The surface this binder covers on its target, a TRIM39-like E3 ubiquitin-protein ligase from catfishes (Siluroidei), is made of strands and the loops between them. It offers hydrophobic side chains, a proline-rich loop, exposed backbone and scattered charges.

Target sequence: MVTVCVFLSVDVTLDPDTAHPYLILSADGKQVTHGDTRQDLPDTPQRFNKCVCVLGKQSFSSGKFYYEVQVRGKTKWTLGVTRENINRKGEITGTHQDGFWTVILINENQYTACADPPVPLTLREKVETVGVFVDYEEGLVSFYDVKSSSHIYSFTGQSFTDKLYPCFSPCLNEGGKNSAPLIISPVLNTE

Starting binder, a two-helix design of 63 residues: QSPEQAEEDEEAKARRRRERRIMERLMRLYARLKREGRPENEELMEEIHREVLRLAIIANMYQ

The two are predicted to dock like this:
């Protein structure tokens, strides 16, 4: 599955206009960390003001898409896709009913799919790179451990009616314990 | 940083501390029930685990 997904790769870059003010994005739009101080950024409708989240610039409204995110060195993270009209302002449950289709690392080794109810996931090895696959027409969001080519979780039978955006949270840096970045892998031309 | 932003940050920290305390108490109850090993507690243990996961999702994503 992962090998075939590489041919569907999208060059995802982070959208700084959506980033929570505590998030620090790299200049190339490929890396995000959680900083120690709030940046002086406008509280626009599209910017997250509670969740420490940022979206990718690219959206999906049909077809199949794939991207990879390096999570190496992190003890907490959230990755997946969200619908365009996700609540950016205030408290949310963070599940697929809110329009978040995500997998989360809670503590060093506790993986969970953010379904309702949440689904705990037992993985054999610590994940270093997560592959995210979307089949819009089939209502499918799938997650893979790229290194082992293992399936992590799939949201199936979803009814997508809006644009989907890649969604990223490096979570809180925890005094440096979780300061490693999320890194979007480059798209390689394999022709 | 404005005084309003600083107040919001302190309120967020207080909320996170409270939620963490609740989660820790639930985890201790779960551990005790697991040590007792009684079959009639299995459904309760599953409910506690699900609630801990819900709290953890929220706690990990909010400033």

Every structure and outcome here is computed by a structure prediction model, and no binding has been measured. Each round makes one or more swaps in the reference, meaning the best binder so far.

Is the Ala59Val variant a stronger binder than the starting design? Yes, it is predicted to be far stronger. Ala59, in the binder's second helix, has no steady contact with the target, and valine only grazes target Leu172 and Glu174. Elsewhere, binder Met27 settles against target Ile106 and Gln110, and binder Glu46 against target Pro117, while binder Asp9 loses its hydrogen bond to target Tyr22. The larger side chain may therefore help by adjusting how the helices sit. Val59 is carried forward.

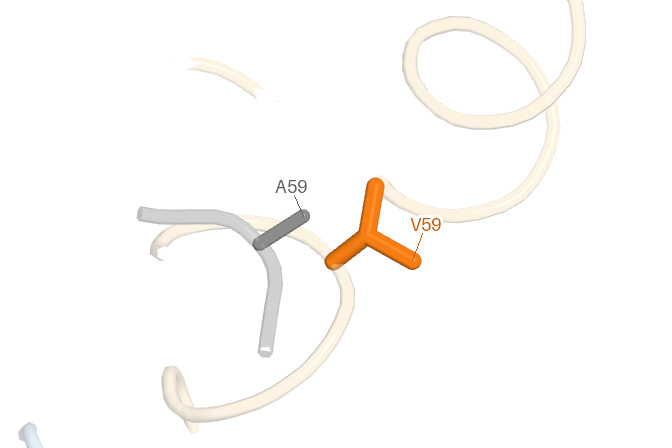
Ala59Val, with the old side chain gray and the new one orange; target residues, blue in close-ups, are too distant to appear here. Each close-up shows one of several predicted models, with close polar atoms joined by dashes; the text follows the consensus of the predictions, so the two can differ.

Evaluate Leu53Trp with Tyr62Trp: better binder, worse binder, or equivalent? A much worse binder, by prediction. In the second helix, Leu53 rests on target Ile104, Cys114 and Pro118, and tryptophan trades Cys114 for Ile106 and Thr112. In the binder's tail, Trp62 touches more of the target than tyrosine does but lacks its hydrogen bond to the backbone of target Ile92. Added bulk seems a poor substitute for fit, though either swap could be responsible. Neither is kept.

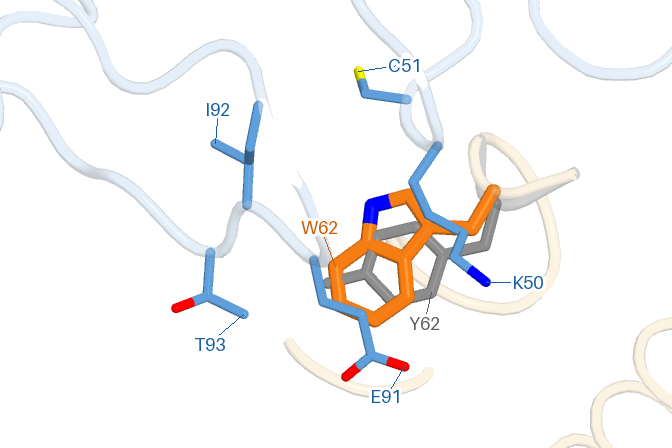
Tyr62Trp among target Lys50, Cys51, Glu91, Ile92 and Thr93.

Were the binder to carry Asp9Met and Gln63Gly, how would it fare? Likely far worse than the reference, and the model cannot place it reliably. In the reference, first-helix Asp9 only brushes target Tyr22. The terminal Gln63 lies against target His20 and Tyr22, hydrogen-bonds to His34 and pairs backbones with Lys50. Glycine removes that side chain and loosens the tail, a plausible cause, although the two swaps are not tested separately.

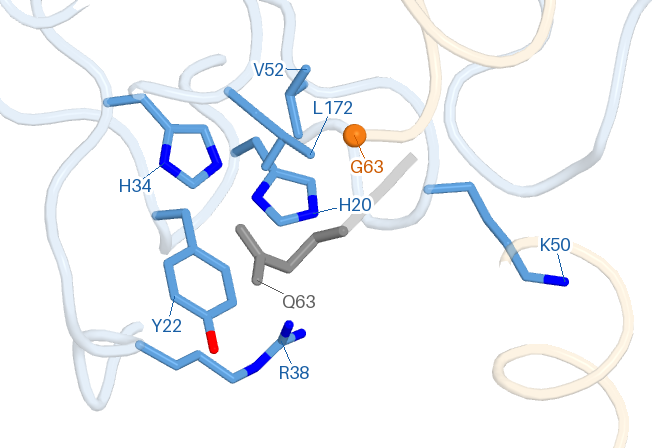
Gln63Gly with target His20, Tyr22, His34, Arg38, Lys50, Val52 and Leu172.

Is the His49Ala variant a stronger binder than the reference? Yes, stronger in the prediction. His49, in the second helix, hydrogen-bonds to target Thr112 and leans on Pro118 and Pro120, whereas alanine keeps only Pro118. Since shedding contacts helps, histidine may be crowded against this rigid loop, and alanine also favors a helix. Ala49 joins Val59 in the reference.

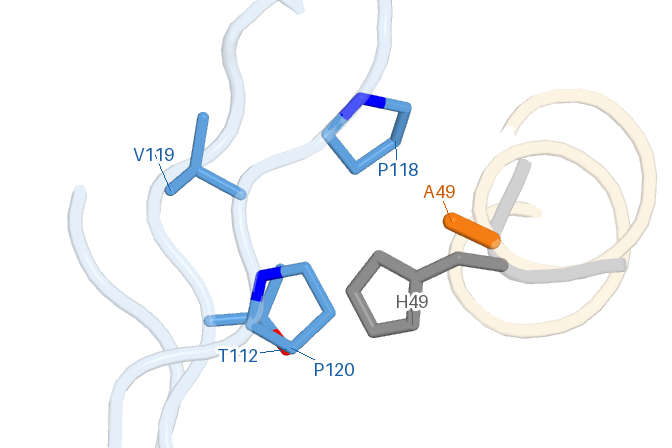
His49Ala beside target Thr112, Pro118, Val119 and Pro120.

Do Arg17Glu and Arg21Pro together make a better, worse or equivalent binder? A better one, as modelled. Neither first-helix position holds a steady target contact before or after. Elsewhere, binder Gln5 meets target Arg38 and binder Asp9 regains its hydrogen bond to target Tyr22. Proline can bend a helix and both swaps reduce positive charge, so the start of the helix may be repositioned, but neither can be credited alone. Both are carried forward.

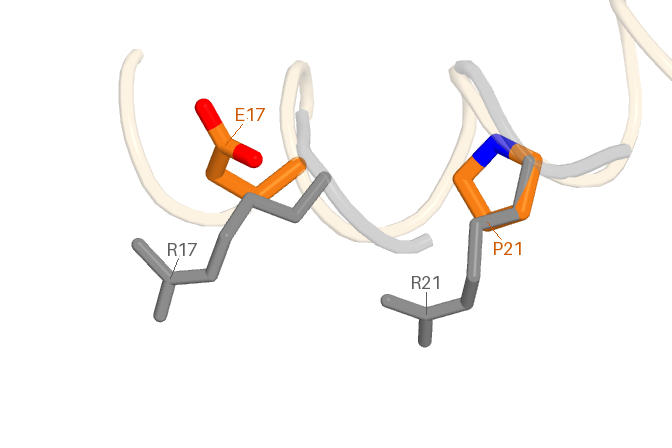
Arg17Glu and Arg21Pro, with no target residue near enough to draw.

How would the binder fare with Asn60Thr? Likely far worse than the reference. Asn60, late in the second helix, hydrogen-bonds to target Lys76 and the backbone of Ile106, touches Cys171 and pairs backbones with Leu172. Threonine keeps the packing and backbone pairing but loses the bonds to Lys76 and Ile106. Its short, branched side chain apparently cannot bridge them as an amide, both donor and acceptor, can.

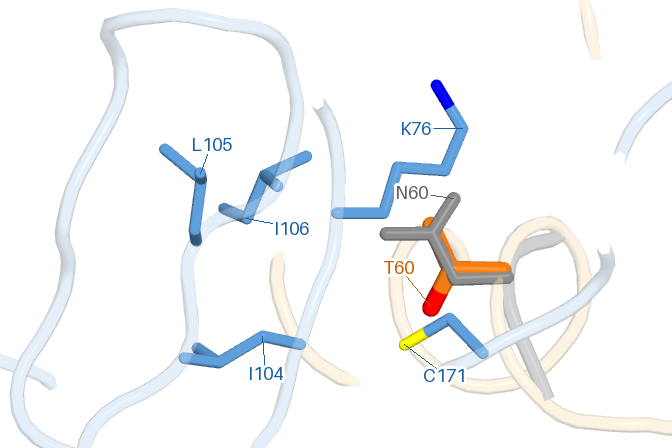
Asn60Thr with target Lys76, Ile104, Leu105, Ile106 and Cys171.

Is a variant with Glu42Arg and Asn60His stronger than the reference? No, it is predicted to be far weaker. Position 42, in the second helix, makes no lasting target contact either way. His60 gives up asparagine's hydrogen bonds for new ones to target Thr78 and the backbone of Trp77, and the binder shifts. The larger ring probably fits the original site poorly, though Arg42 may contribute.

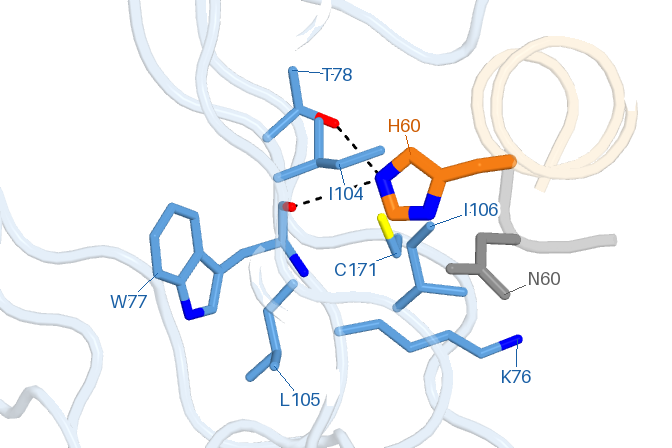
Asn60His with target Lys76, Trp77, Thr78, Ile104, Leu105, Ile106 and Cys171.

Evaluate Ala49Ile: better, worse, or equivalent? Far worse, by prediction. Alanine sits against target Pro118, while the isoleucine variant finds no dependable binding position. With histidine also ranking below alanine, the likely lesson is that this spot has room only for a small side chain.

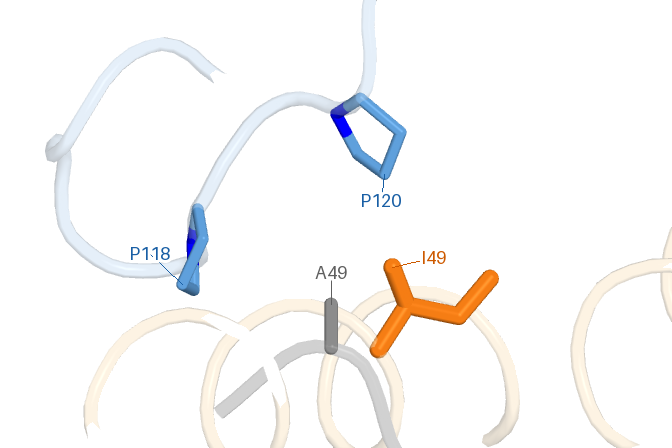
Ala49Ile laid onto the reference's pose, beside target Pro118 and Pro120.

Were the binder to carry Arg20Lys, how would it fare? Likely much worse than the reference. Both residues form a salt bridge from the first helix to target Glu174. Elsewhere, binder Asp9 loses its packing against target Tyr22, and binder Lys34 its hydrogen bond to target Thr122. Arginine's longer reach may matter, but the local contacts do not explain so large a drop.

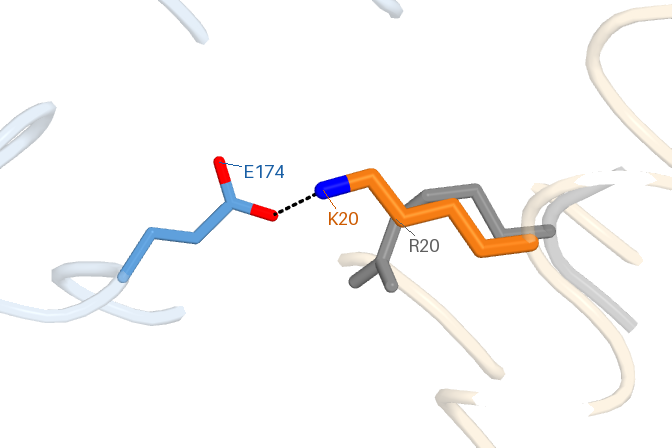
Arg20Lys beside target Glu174.

Is the Asn60Ile variant a stronger binder? No, it is computed to be far weaker, with no trustworthy placement on the target. Isoleucine's side chain cannot hydrogen-bond to target Lys76 or the Ile106 backbone, which again suggests that this site needs a polar partner.

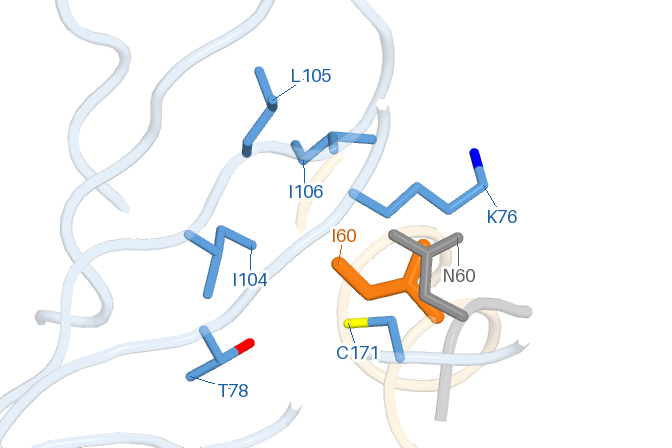
Asn60Ile with target Lys76, Thr78, Ile104, Leu105, Ile106 and Cys171.

Does Tyr62Phe give a better, worse or equivalent binder? A far worse one in the model, which cannot settle on a bound arrangement. Tyr62 lies against target Lys50, Cys51 and Glu91 and hydrogen-bonds to the Ile92 backbone. Phenylalanine lacks only the hydroxyl, so that bond probably anchors the tail, consistent with its loss in the tryptophan variant.

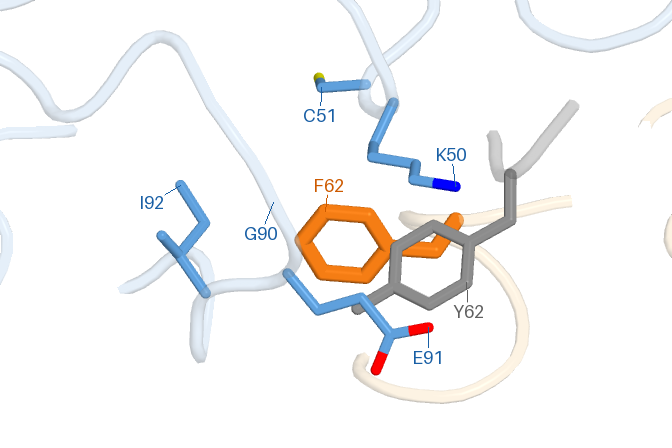
Tyr62Phe among target Lys50, Cys51, Gly90, Glu91 and Ile92.

How would a binder carrying Gln5Glu compare with the reference? Likely far worse. Both residues, early in the first helix, rest against target Arg38, and the new charge gains no salt bridge. Binder Arg15 loses its bridge to target Glu91, and binder Lys34 and Arg50 lose contact with target Thr122 and Pro118, respectively. The contacts leave unclear why the effect spreads so far.

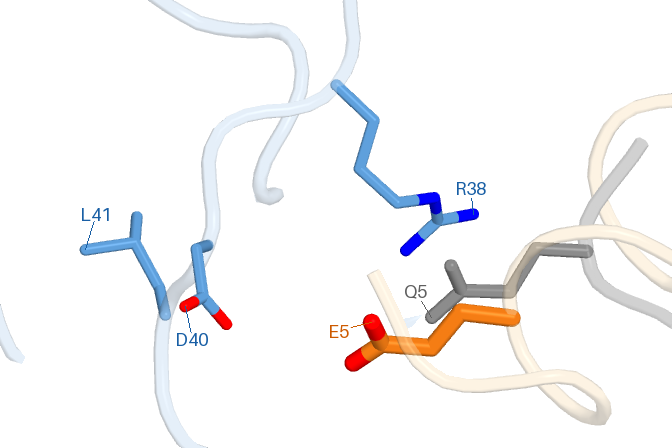
Gln5Glu near target Arg38, Asp40 and Leu41.

Is the Arg16Val variant stronger than the reference? No, it is predicted to be about equivalent. Either residue packs from the first helix against target Leu172, suggesting that this contact needs hydrocarbon more than charge. The reference keeps Arg16.

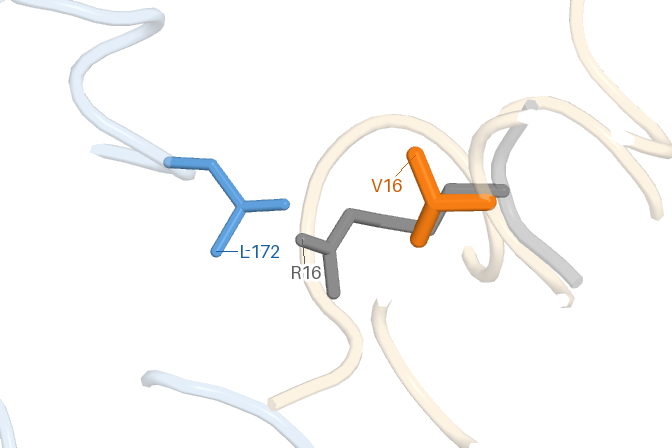
Arg16Val beside target Leu172.

Evaluate Glu10Ala with Glu19Leu: better, worse, or equivalent? Roughly equivalent, as computed. Neither first-helix position engages the target steadily before or after, which may explain the tolerance. Binder Asp9 loses its packing against target Tyr22 at no evident cost, and the reference stays unchanged.

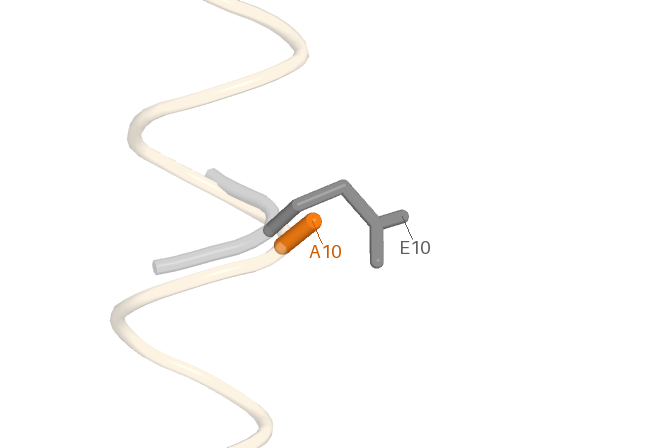
Glu10Ala, with no target residue near enough to draw.

Were the binder to carry Ala56Leu, how would it fare? Likely far worse than the reference. Both residues touch target Ile106 from the second helix, but with leucine, binder Gln5 and Asp9 lose their respective holds on target Arg38 and Tyr22. The larger side chain may act as a wedge where alanine allows a close approach.

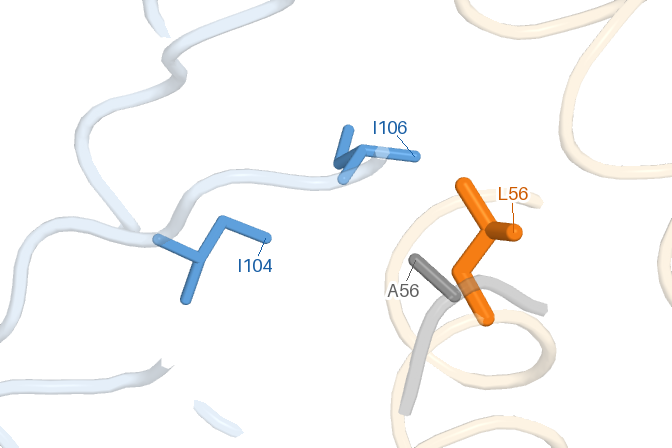
Ala56Leu beside target Ile104 and Ile106.

Is the Tyr30Leu variant a stronger binder? No, it is expected to be far weaker. Tyr30 reaches from the first helix to target Pro120, whereas leucine makes no steady contact and the binder moves. Aromatic rings stack well on proline, so tyrosine may be bracing this end of the interface.

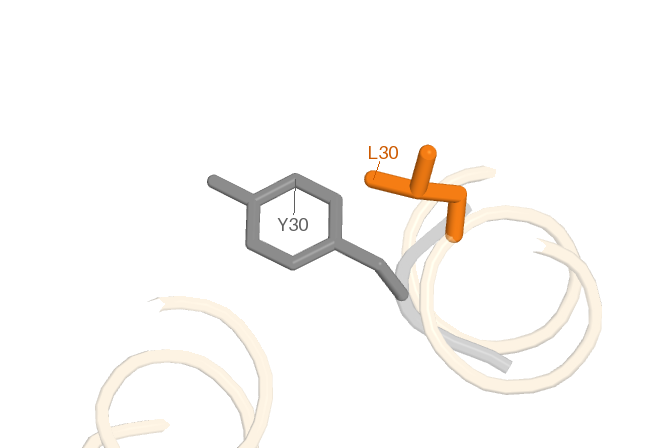
Tyr30Leu, with the old binder laid onto the new pose and no target residue near enough to draw.

Do Val52Ser and Asn60Ser make a better, worse or equivalent binder? A much worse one, by prediction. In the second helix, Ser52 loses valine's glancing contact with target Ile106. Ser60 still bonds to target Lys76 and Leu172 but loses Cys171 and the Ile106 backbone, and the binder changes position. The swaps cannot be separated, though no replacement for Asn60 is seen to keep that Ile106 bond. Neither is kept.

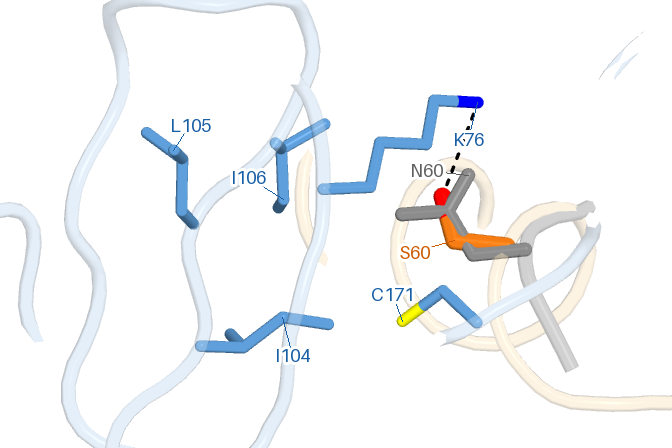
Asn60Ser with target Lys76, Ile104, Leu105, Ile106 and Cys171.

The best design in the series carries Arg17Glu, Arg21Pro, His49Ala and Ala59Val. It has a confidently modelled interface and is predicted to bind far better than the start.

Its sequence: QSPEQAEEDEEAKARRERERPIMERLMRLYARLKREGRPENEELMEEIAREVLRLAIIVNMYQ

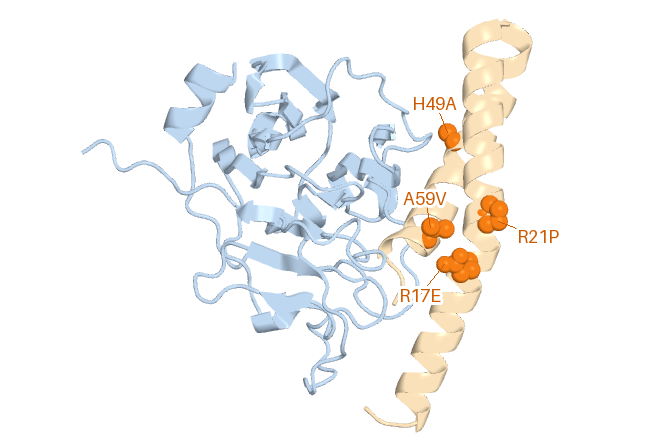
The final complex, with the target pale blue, the binder pale orange and side chains that differ from the start as orange spheres.

Against this target, the predictions favor precise polar contacts near the binder's end: an amide at position 60 bridging target Lys76 and the Ile106 backbone, and tyrosine at 62 reaching the backbone of target Ile92. Paired swaps lend weaker support to glutamine at binder position 63 and leucine at 53. Along the second helix, they favor alanine at 49 and 56, facing target Pro118 and Ile106, and valine over alanine at 59.

In the first helix, they favor Gln5 against target Arg38, Arg20 against target Glu174 and Tyr30 against target Pro120, along with the binder's Glu17 and Pro21 as a pair. Binder positions 10, 16 and 19 tolerate the swaps tried. The predictions argue against adding bulk where the second helix lies close, giving up the hydrogen bonds from positions 60 and 62 to the target's backbone, and assuming that a similar side chain will do the same job.